# Reshaping a minibinder against a DUF559 protein

The target is a DUF559 domain-containing protein from Microbacteriaceae.

Target sequence: MRFELVCAGLPEPELNVDVFDAAGRFLGCVDMLYREERVVIEYLGMLHGASWARDVERLAALRAAGWTVIEVTAPLLSDTVELVRRVRVALGR

Starting binder: PSKEEQIQELKDQIEDVDAAEIIAILKIMKEKRENGLSKEEVKAKQEAARKFEKAIKGGLEQQIQELENQ

Predicted starting complex, target first:
């Protein structure tokens, strides 16, 4: 595998992946995961109430397990330049 | 433009294609949450988006290879 010359393009993420912590506790099914870079990308819909509280706890648990989490709200998805920028920063690209 | 400049432009286009794929996948997840797509519909749409972007990247990578072989 060519190390420096293979920087063309972004790595391919895993999709719809179950994530566990070091103790084997289920942390959730994430939308997109970059395993080597330890990045998760999650689309957060228009959530409120108990669903919102569960999302907050889940994202905190993912971060505590060492994942960088990009939370994609509807406004962020509409700002594709900023979204891509955050993804590139998180991946080191 | 020089050969090296042409290759760099193609590499930049590959990054743009990869970024577009990420956006397309996330728009599918938005559609799922807002409109209630089934798991099967989500998977099919994600696979189609991935296949489309891979085909575009394959063409760009072939152009880079052809320039490198000159």
């Amino acid at each position: 595998m060519r190390f420096e010359l293979v920087c063309a393009g972004l790595p391919e993420p895993e999709l719809n992946v179950d994530v566990f912590d070091a103790a084997g506790r289920f942390l959730g099914c994430v939308d997109m995961l970059y395993r080597e870079e330890r990045v998760v990308i999650e689309y957060l819909g228009m959530l409120h109430g108990a669903s919102w509280a569960r999302d907050v706890e889940r994202l905190a648990a993912l971060r505590a397990a060492g994942w960088t989490v990009i939370e994609v709200t509807a406004p962020l998805l509409s700002d594709t330049v900023e979204l891509v920028r955050r993804v590139r920063v998180a991946l080191g690209r | 433009p020089s050969k090296e400049e042409q290759i760099q432009e193609l590499k930049d286009q590959i990054e743009d294609v990869d970024a577009a794929e990420i956006i397309a996948i996330l728009k599918i997840m938005k559609e799922k949450r807002e409109n209630g797509l089934s798991k099967e519909e989500v998977k099919a749409k994600q696979e189609a988006a991935r296949k489309f972007e891979k085909a575009i990247k394959g063409g760009l990578e072939q152009q880079i290879q052809e320039l490198e072989n000159q």

All structures and outcomes here are computed rather than measured, and real binding may differ.

## Around the target's Leu15 and Asn16

What happens when the binder takes E15L, I25V, Q46D and R50E together?

Prediction: affinity decreases. In the binder's first helix, Leu15 trades a salt bridge with target Arg88 for packing on Phe3, Cys7 and Ala8, while Val25 keeps isoleucine's contacts. In the second helix, Asp46 loses the hydrogen bond to target Asn16, and Glu50 puts a like charge beside target Glu12, formerly a salt-bridge partner. That repulsion may contribute. The starting sequence remains the working design.

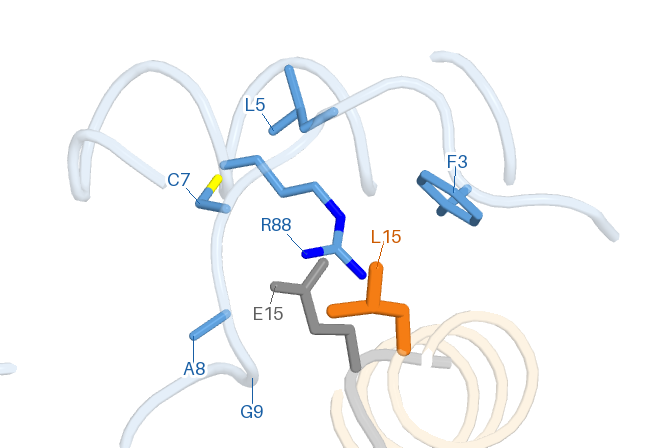
E15L, with the old side chain gray, the new one orange and target residues, including Phe3, Cys7, Ala8 and Arg88, blue. These views use one predicted model apiece and draw its polar contacts as dashes; the description keeps to bonds found in a majority of the models.

How does the pair D16Y and Q46N fare?

Prediction: it comes out behind. Binder position 16 has no lasting target contact either way, and the shorter amide at 46 still packs on target Leu15 and hydrogen-bonds to Asn16. Binder Arg33 loses its hydrogen bond to the target's Tyr43 backbone, but the substituted sites offer no clear explanation.

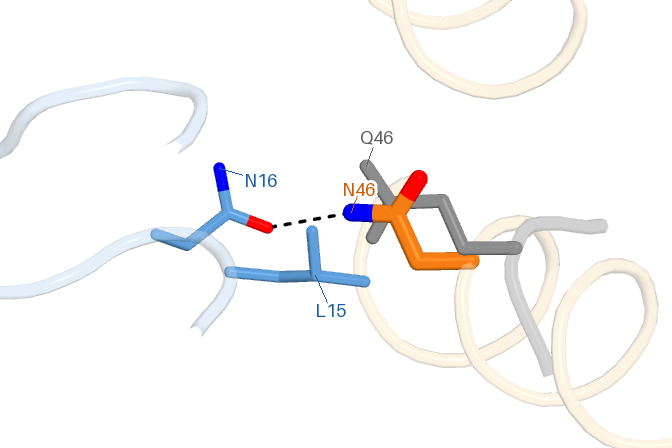
Q46N beside target Leu15 and Asn16.

What about two new glutamates, I14E and Q46E?

Prediction: affinity decreases sharply. Binder Ile14 only grazes target Ala8 and Gly9, and glutamate loses even that. Glu46 preserves glutamine's contacts. Added negative charge may be unwelcome, though the contacts do not account for so large a drop.

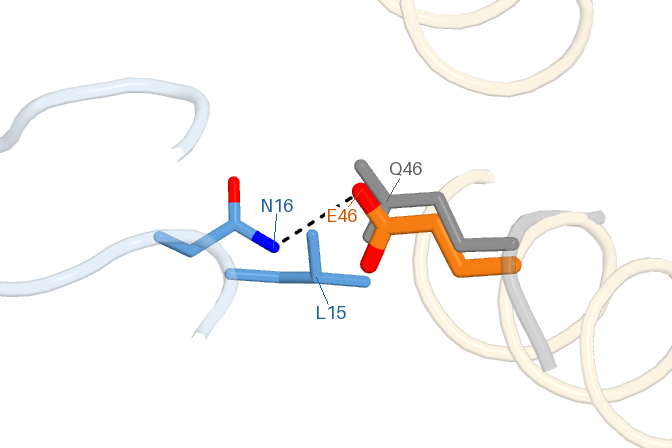
Q46E with target Leu15 and Asn16.

## The target's Ala8 to Pro13 loop

What do E21Y and K57R do?

Prediction: the pair is beneficial. Neither original residue holds a steady target contact. Now binder Tyr21 rests on target Pro13, a common pairing of rings, and Arg57 hydrogen-bonds to the target's Ala8 backbone. Binder Ile14 also settles onto Ala8, although Arg50 loses contact with target Pro13 and Leu15. Either substitution could supply the gain, and both enter the working design.

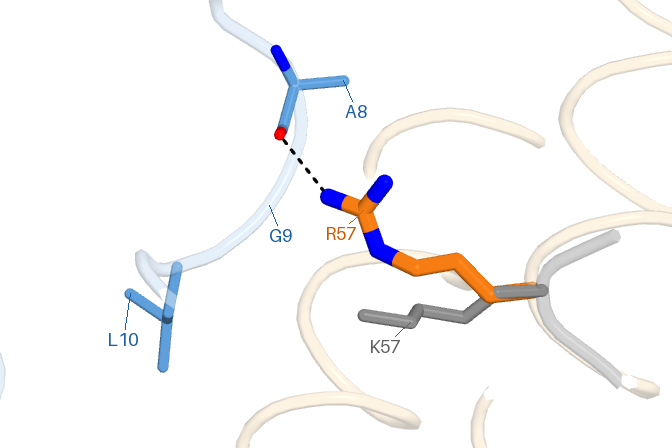
K57R beside target Ala8, Gly9 and Leu10.

## The face of the binder's first helix

How does the binder respond to E15N, L26E, E61D and I64L?

Prediction: it binds far worse, and no reliable binding arrangement emerges. Binder Leu26 normally sits among target Met32, Ile41, Val72 and Leu83, where burying a carboxylate should be costly. That is the likeliest cause, though the other substitutions alter the salt bridge to target Arg88 and residues beside target Leu5.

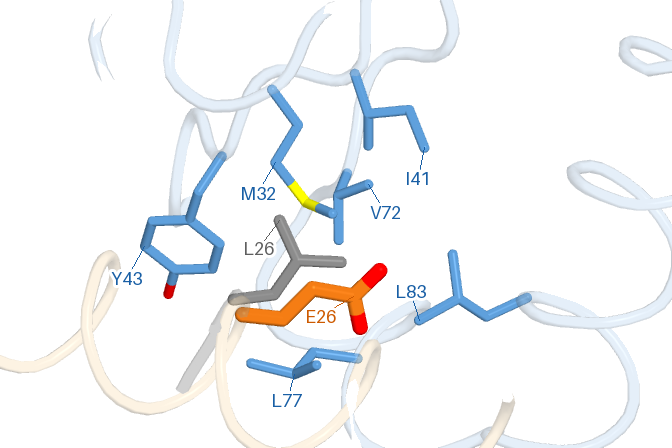
L26E overlaid on the working design's pose, among target Met32, Ile41, Val72 and Leu83.

And A19F, R33H, Q65R and E68L?

Prediction: affinity increases. Binder Ala19 reaches only target Val84, whereas phenylalanine spreads across Leu10, Val84, Val87 and Arg88, apparently filling a mostly nonpolar surface. In the second helix, Arg65 packs against target Leu5 and Leu68 against Glu4, where their predecessors made little or no contact. His33 stays on target Tyr43 but gives up arginine's contacts with Leu44. The credit cannot be divided, and all four join the working design.

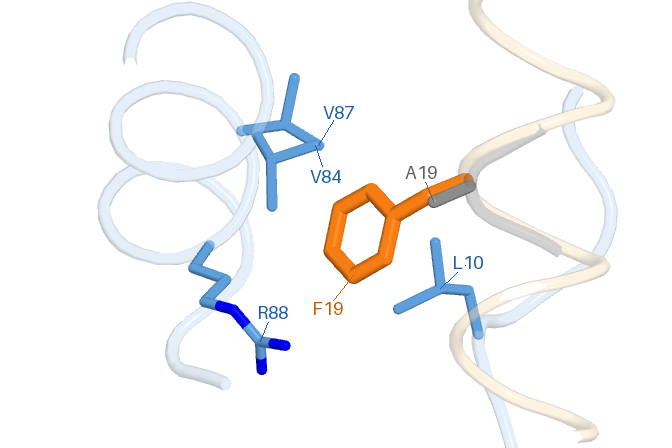
A19F with target Leu10, Val84, Val87 and Arg88.

What is the effect of two arginines, I22R and E34R?

Prediction: strongly negative, with the binder's placement left uncertain. Binder Ile22 lies against target Met32, while Glu34 only brushes Tyr43. A long, charged side chain probably suits the hydrophobic setting of position 22 poorly.

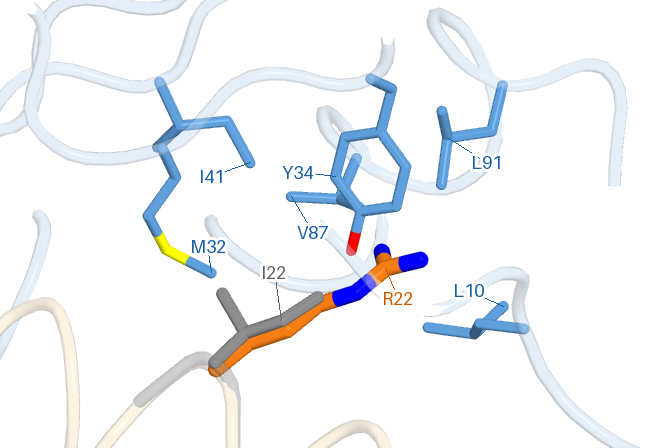
I22R overlaid on the working design's pose, near target Leu10, Met32, Tyr34 and Ile41.

How do the aromatic substitutions I22F and L26Y compare?

Prediction: the mutant comes out far behind and has no dependable docked position. The original side chains, a helical turn apart, share target Met32, and Leu26 also meets Ile41, Tyr43, Val72 and Leu77. Rigid rings may be too bulky here, however well they pack elsewhere.

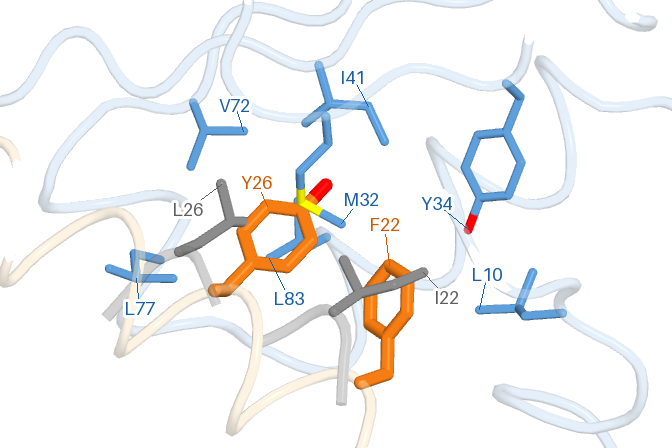
I22F and L26Y near target Met32, Tyr34, Ile41 and Val72.

What follows from E15R, Y21K, K27Q and E61D?

Prediction: a large decrease in affinity. Binder Arg15 faces target Arg88, turning attraction into likely repulsion. Lys21 exchanges packing on target Pro13 for a salt bridge with Glu12, while Gln27 and Asp61 keep their respective contacts with target Leu77 and Leu5. The binder shifts, and the new salt bridge evidently does not compensate.

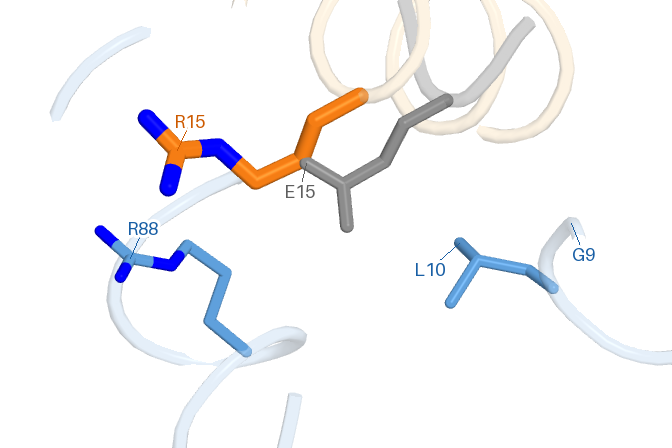
E15R near target Gly9, Leu10 and Arg88.

Where do L26H and K30M leave the binder?

Prediction: far behind, without a trustworthy pose. Binder Lys30 ordinarily lies across target Tyr43 and Leu77, a role methionine could plausibly fill. Suspicion therefore falls on histidine, a polar ring in Leu26's greasy pocket.

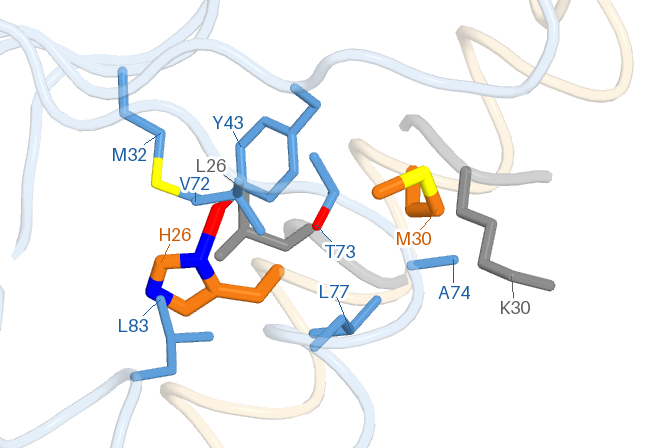
L26H and K30M near target Met32, Tyr43, Val72 and Leu77.

What comes of E15M with I23F?

Prediction: the combination is roughly neutral. Binder Met15 gives up the salt bridge to target Arg88 and packs on Gly9 and Leu10. Phe23 extends isoleucine's contact with target Thr80 to Leu77, Leu83 and Val84. Gains and losses may cancel, or both may be small. The working design stays unchanged.

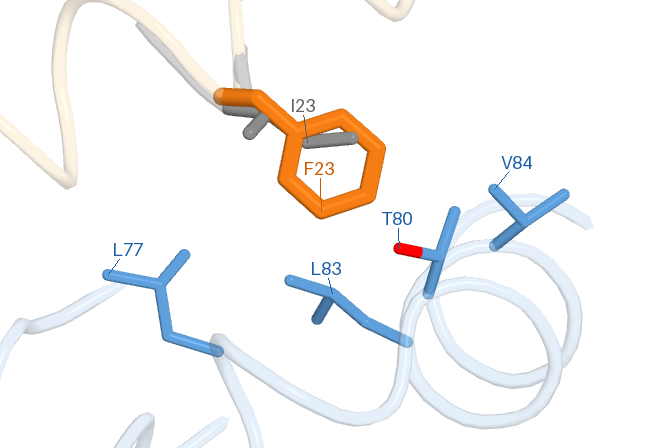
I23F with target Leu77, Thr80, Leu83 and Val84.

## Contacts from both helices

What do Q46L and K54E do in the second helix?

Prediction: their effect is negative. Binder Leu46 cannot hydrogen-bond through its side chain and hardly reaches target Leu15 or Asn16. Glu54 replaces a salt bridge to target Glu12 with a like charge, and binder Arg50 loses its own bridge to that residue. As with R50E, an acid near Glu12 looks unfavorable.

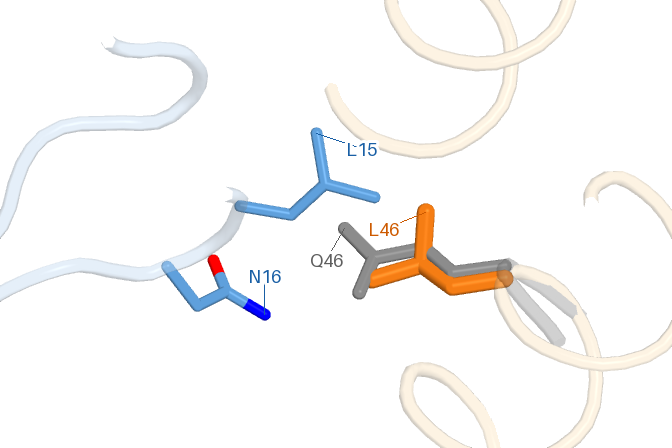
Q46L beside target Leu15 and Asn16.

How does a mutant with D18E, F19R, E34M and R57H fare?

Prediction: it binds much worse. Binder Arg19 retains only target Val84 from phenylalanine's broad footprint. Glu18 moves its backbone hydrogen bond from target Leu10 to Gly9 and pairs with Arg88, which binder Glu15 releases. Met34 and His57 make no lasting contact, and the pose moves. Losing the aromatic packing is a plausible contributor.

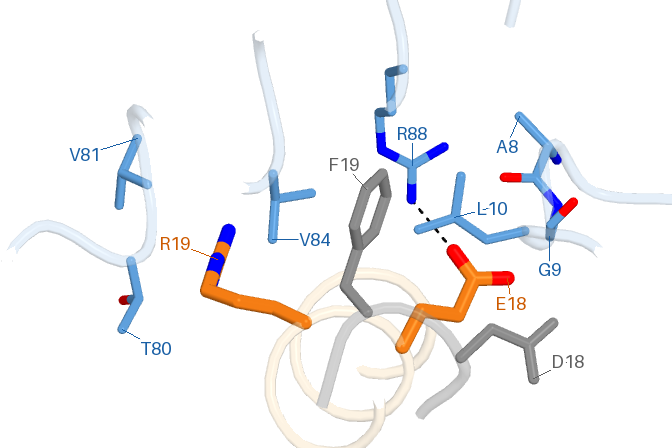
D18E and F19R near target Gly9, Leu10, Val84 and Arg88.

What about I14E, I22L, K54H and I64L?

Prediction: the set is strongly deleterious. Binder Leu22 gains target Tyr34 and Val87 alongside Met32. However, Glu14 leaves target Ala8, His54 loses the salt bridge to Glu12, and Leu64 leaves Leu5. Binder Arg57 and Arg65 also let go. These losses may outweigh the new packing, so leucine at 22 cannot be judged alone.

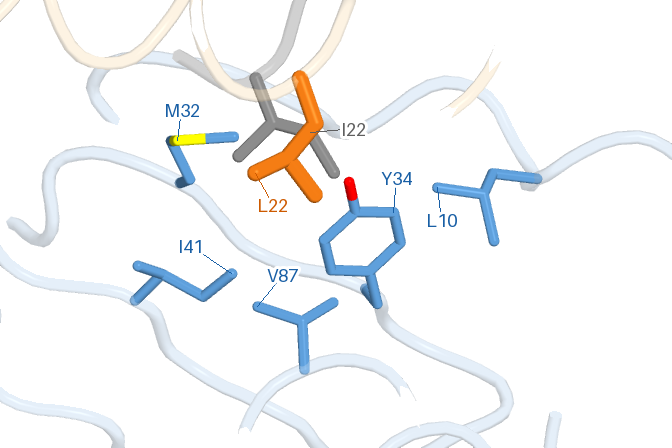
I22L among target Met32, Tyr34 and Val87.

What happens with E15R, L26Y, Q46L and R50A?

Prediction: affinity decreases steeply, and no convincing complex forms. The substitutions remove side chains that bond to target Arg88, Asn16 and Glu12, and again put tyrosine in Leu26's pocket. Any could contribute, though every mutant replacing Leu26 has left the pose uncertain.

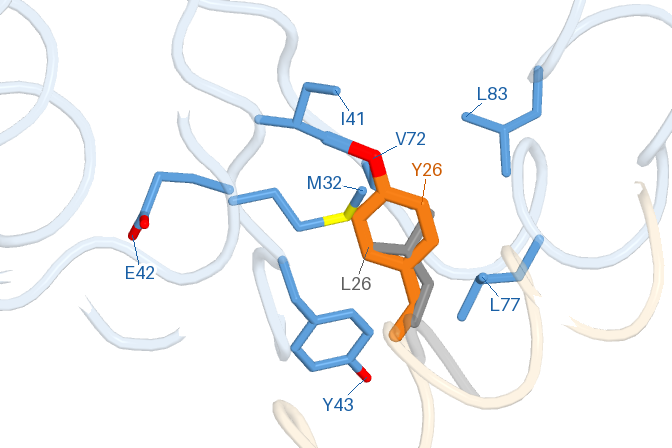
L26Y near target Met32, Ile41, Tyr43 and Val72.

How do I14E, E15L, I64V and L68M combine?

Prediction: they come out far behind. Binder Glu14 again leaves target Ala8, and Leu15 swaps the Arg88 salt bridge for packing on Leu10. Val64 and Met68 lose target Leu5 and Glu4, respectively, while binder Arg57, Glu61 and Arg65 also disengage. The end of the second helix seems to lose its hold.

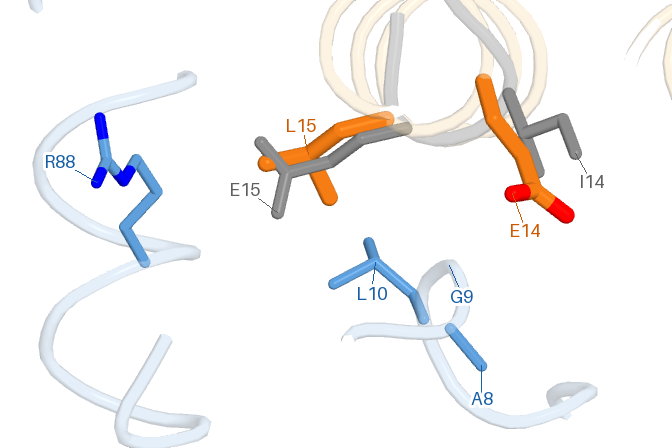
I14E and E15L near target Ala8, Gly9, Leu10 and Arg88.

## Near the target's Asp31 and Tyr43

What is the result of I22T with M29R?

Prediction: the mutant binds far worse. Binder Thr22 still touches target Met32, and Arg29 keeps methionine's packing on target Asp31 and Tyr43 while adding a salt bridge to Asp31. Binder Leu26 loses Tyr43. The contacts explain little, though threonine may be too small and polar for its surroundings.

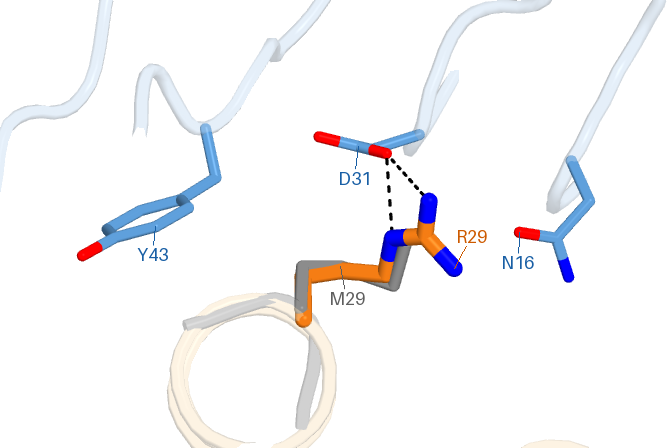
M29R with target Asn16, Asp31 and Tyr43.

And D18G, H33R, R57I and R65Q?

Prediction: affinity is about unchanged. Binder Arg33 forms salt bridges with target Asp31 and Glu42 and a hydrogen bond to the Tyr43 backbone. Meanwhile, Gly18 and Ile57 lose backbone hydrogen bonds to target Leu10 and Ala8, respectively, and Gln65 leaves target Leu5. The new bonds may offset these losses. The substitutions are not kept.

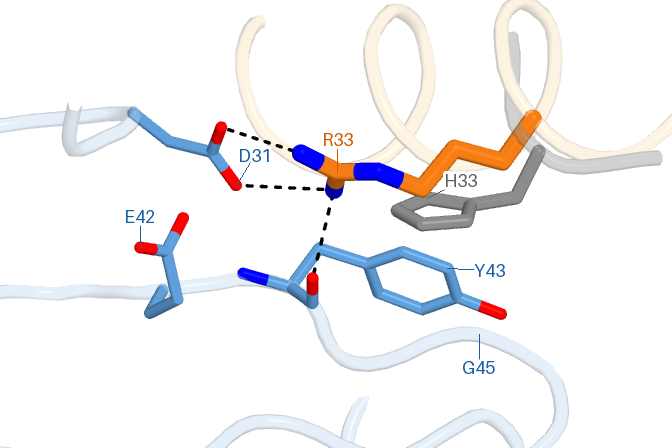
H33R with target Asp31, Glu42 and Tyr43.

## The whole interface

The best design overall carries A19F, E21Y, R33H, K57R, Q65R and E68L. It is predicted to bind far better than the starting sequence, with a confidently modelled interface.

Final binder: PSKEEQIQELKDQIEDVDFAYIIAILKIMKEKHENGLSKEEVKAKQEAARKFEKAIRGGLEQQIRELLNQ

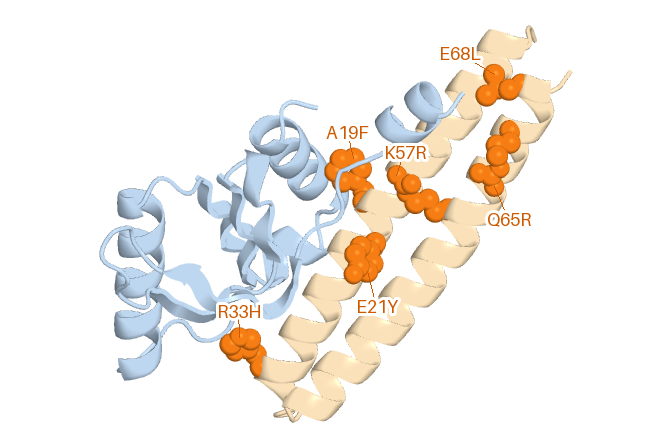
The final complex, with the target pale blue, the binder pale orange and the substituted side chains as orange spheres.

The predictions favor a hydrophobic first helix, with Ile22 against target Met32 and Leu26 in the pocket lined by Met32, Ile41, Tyr43, Val72 and Leu77. Every mutant altering either falls far behind, whether it brings charge, polarity or a different shape, although each carries other substitutions too. Aromatic rings appear better placed at binder position 19, over target Val84 and Val87, and at 21, on Pro13. Phenylalanine also seems tolerated at 23.

Around that center, the predictions favor nonpolar Ile14 by target Ala8, Gln46 at target Asn16, positive side chains at 50 and 54 facing target Glu12, and packing from Ile64 and Leu68 on target Leu5 and Glu4. The polar contacts of binder Glu15, Asp18 and Arg57 appear replaceable when other contacts are gained. The changes to avoid, in these models, are glutamate at binder positions 14, 50 and 54, arginine facing target Arg88, and any disturbance of the packing at 22 and 26.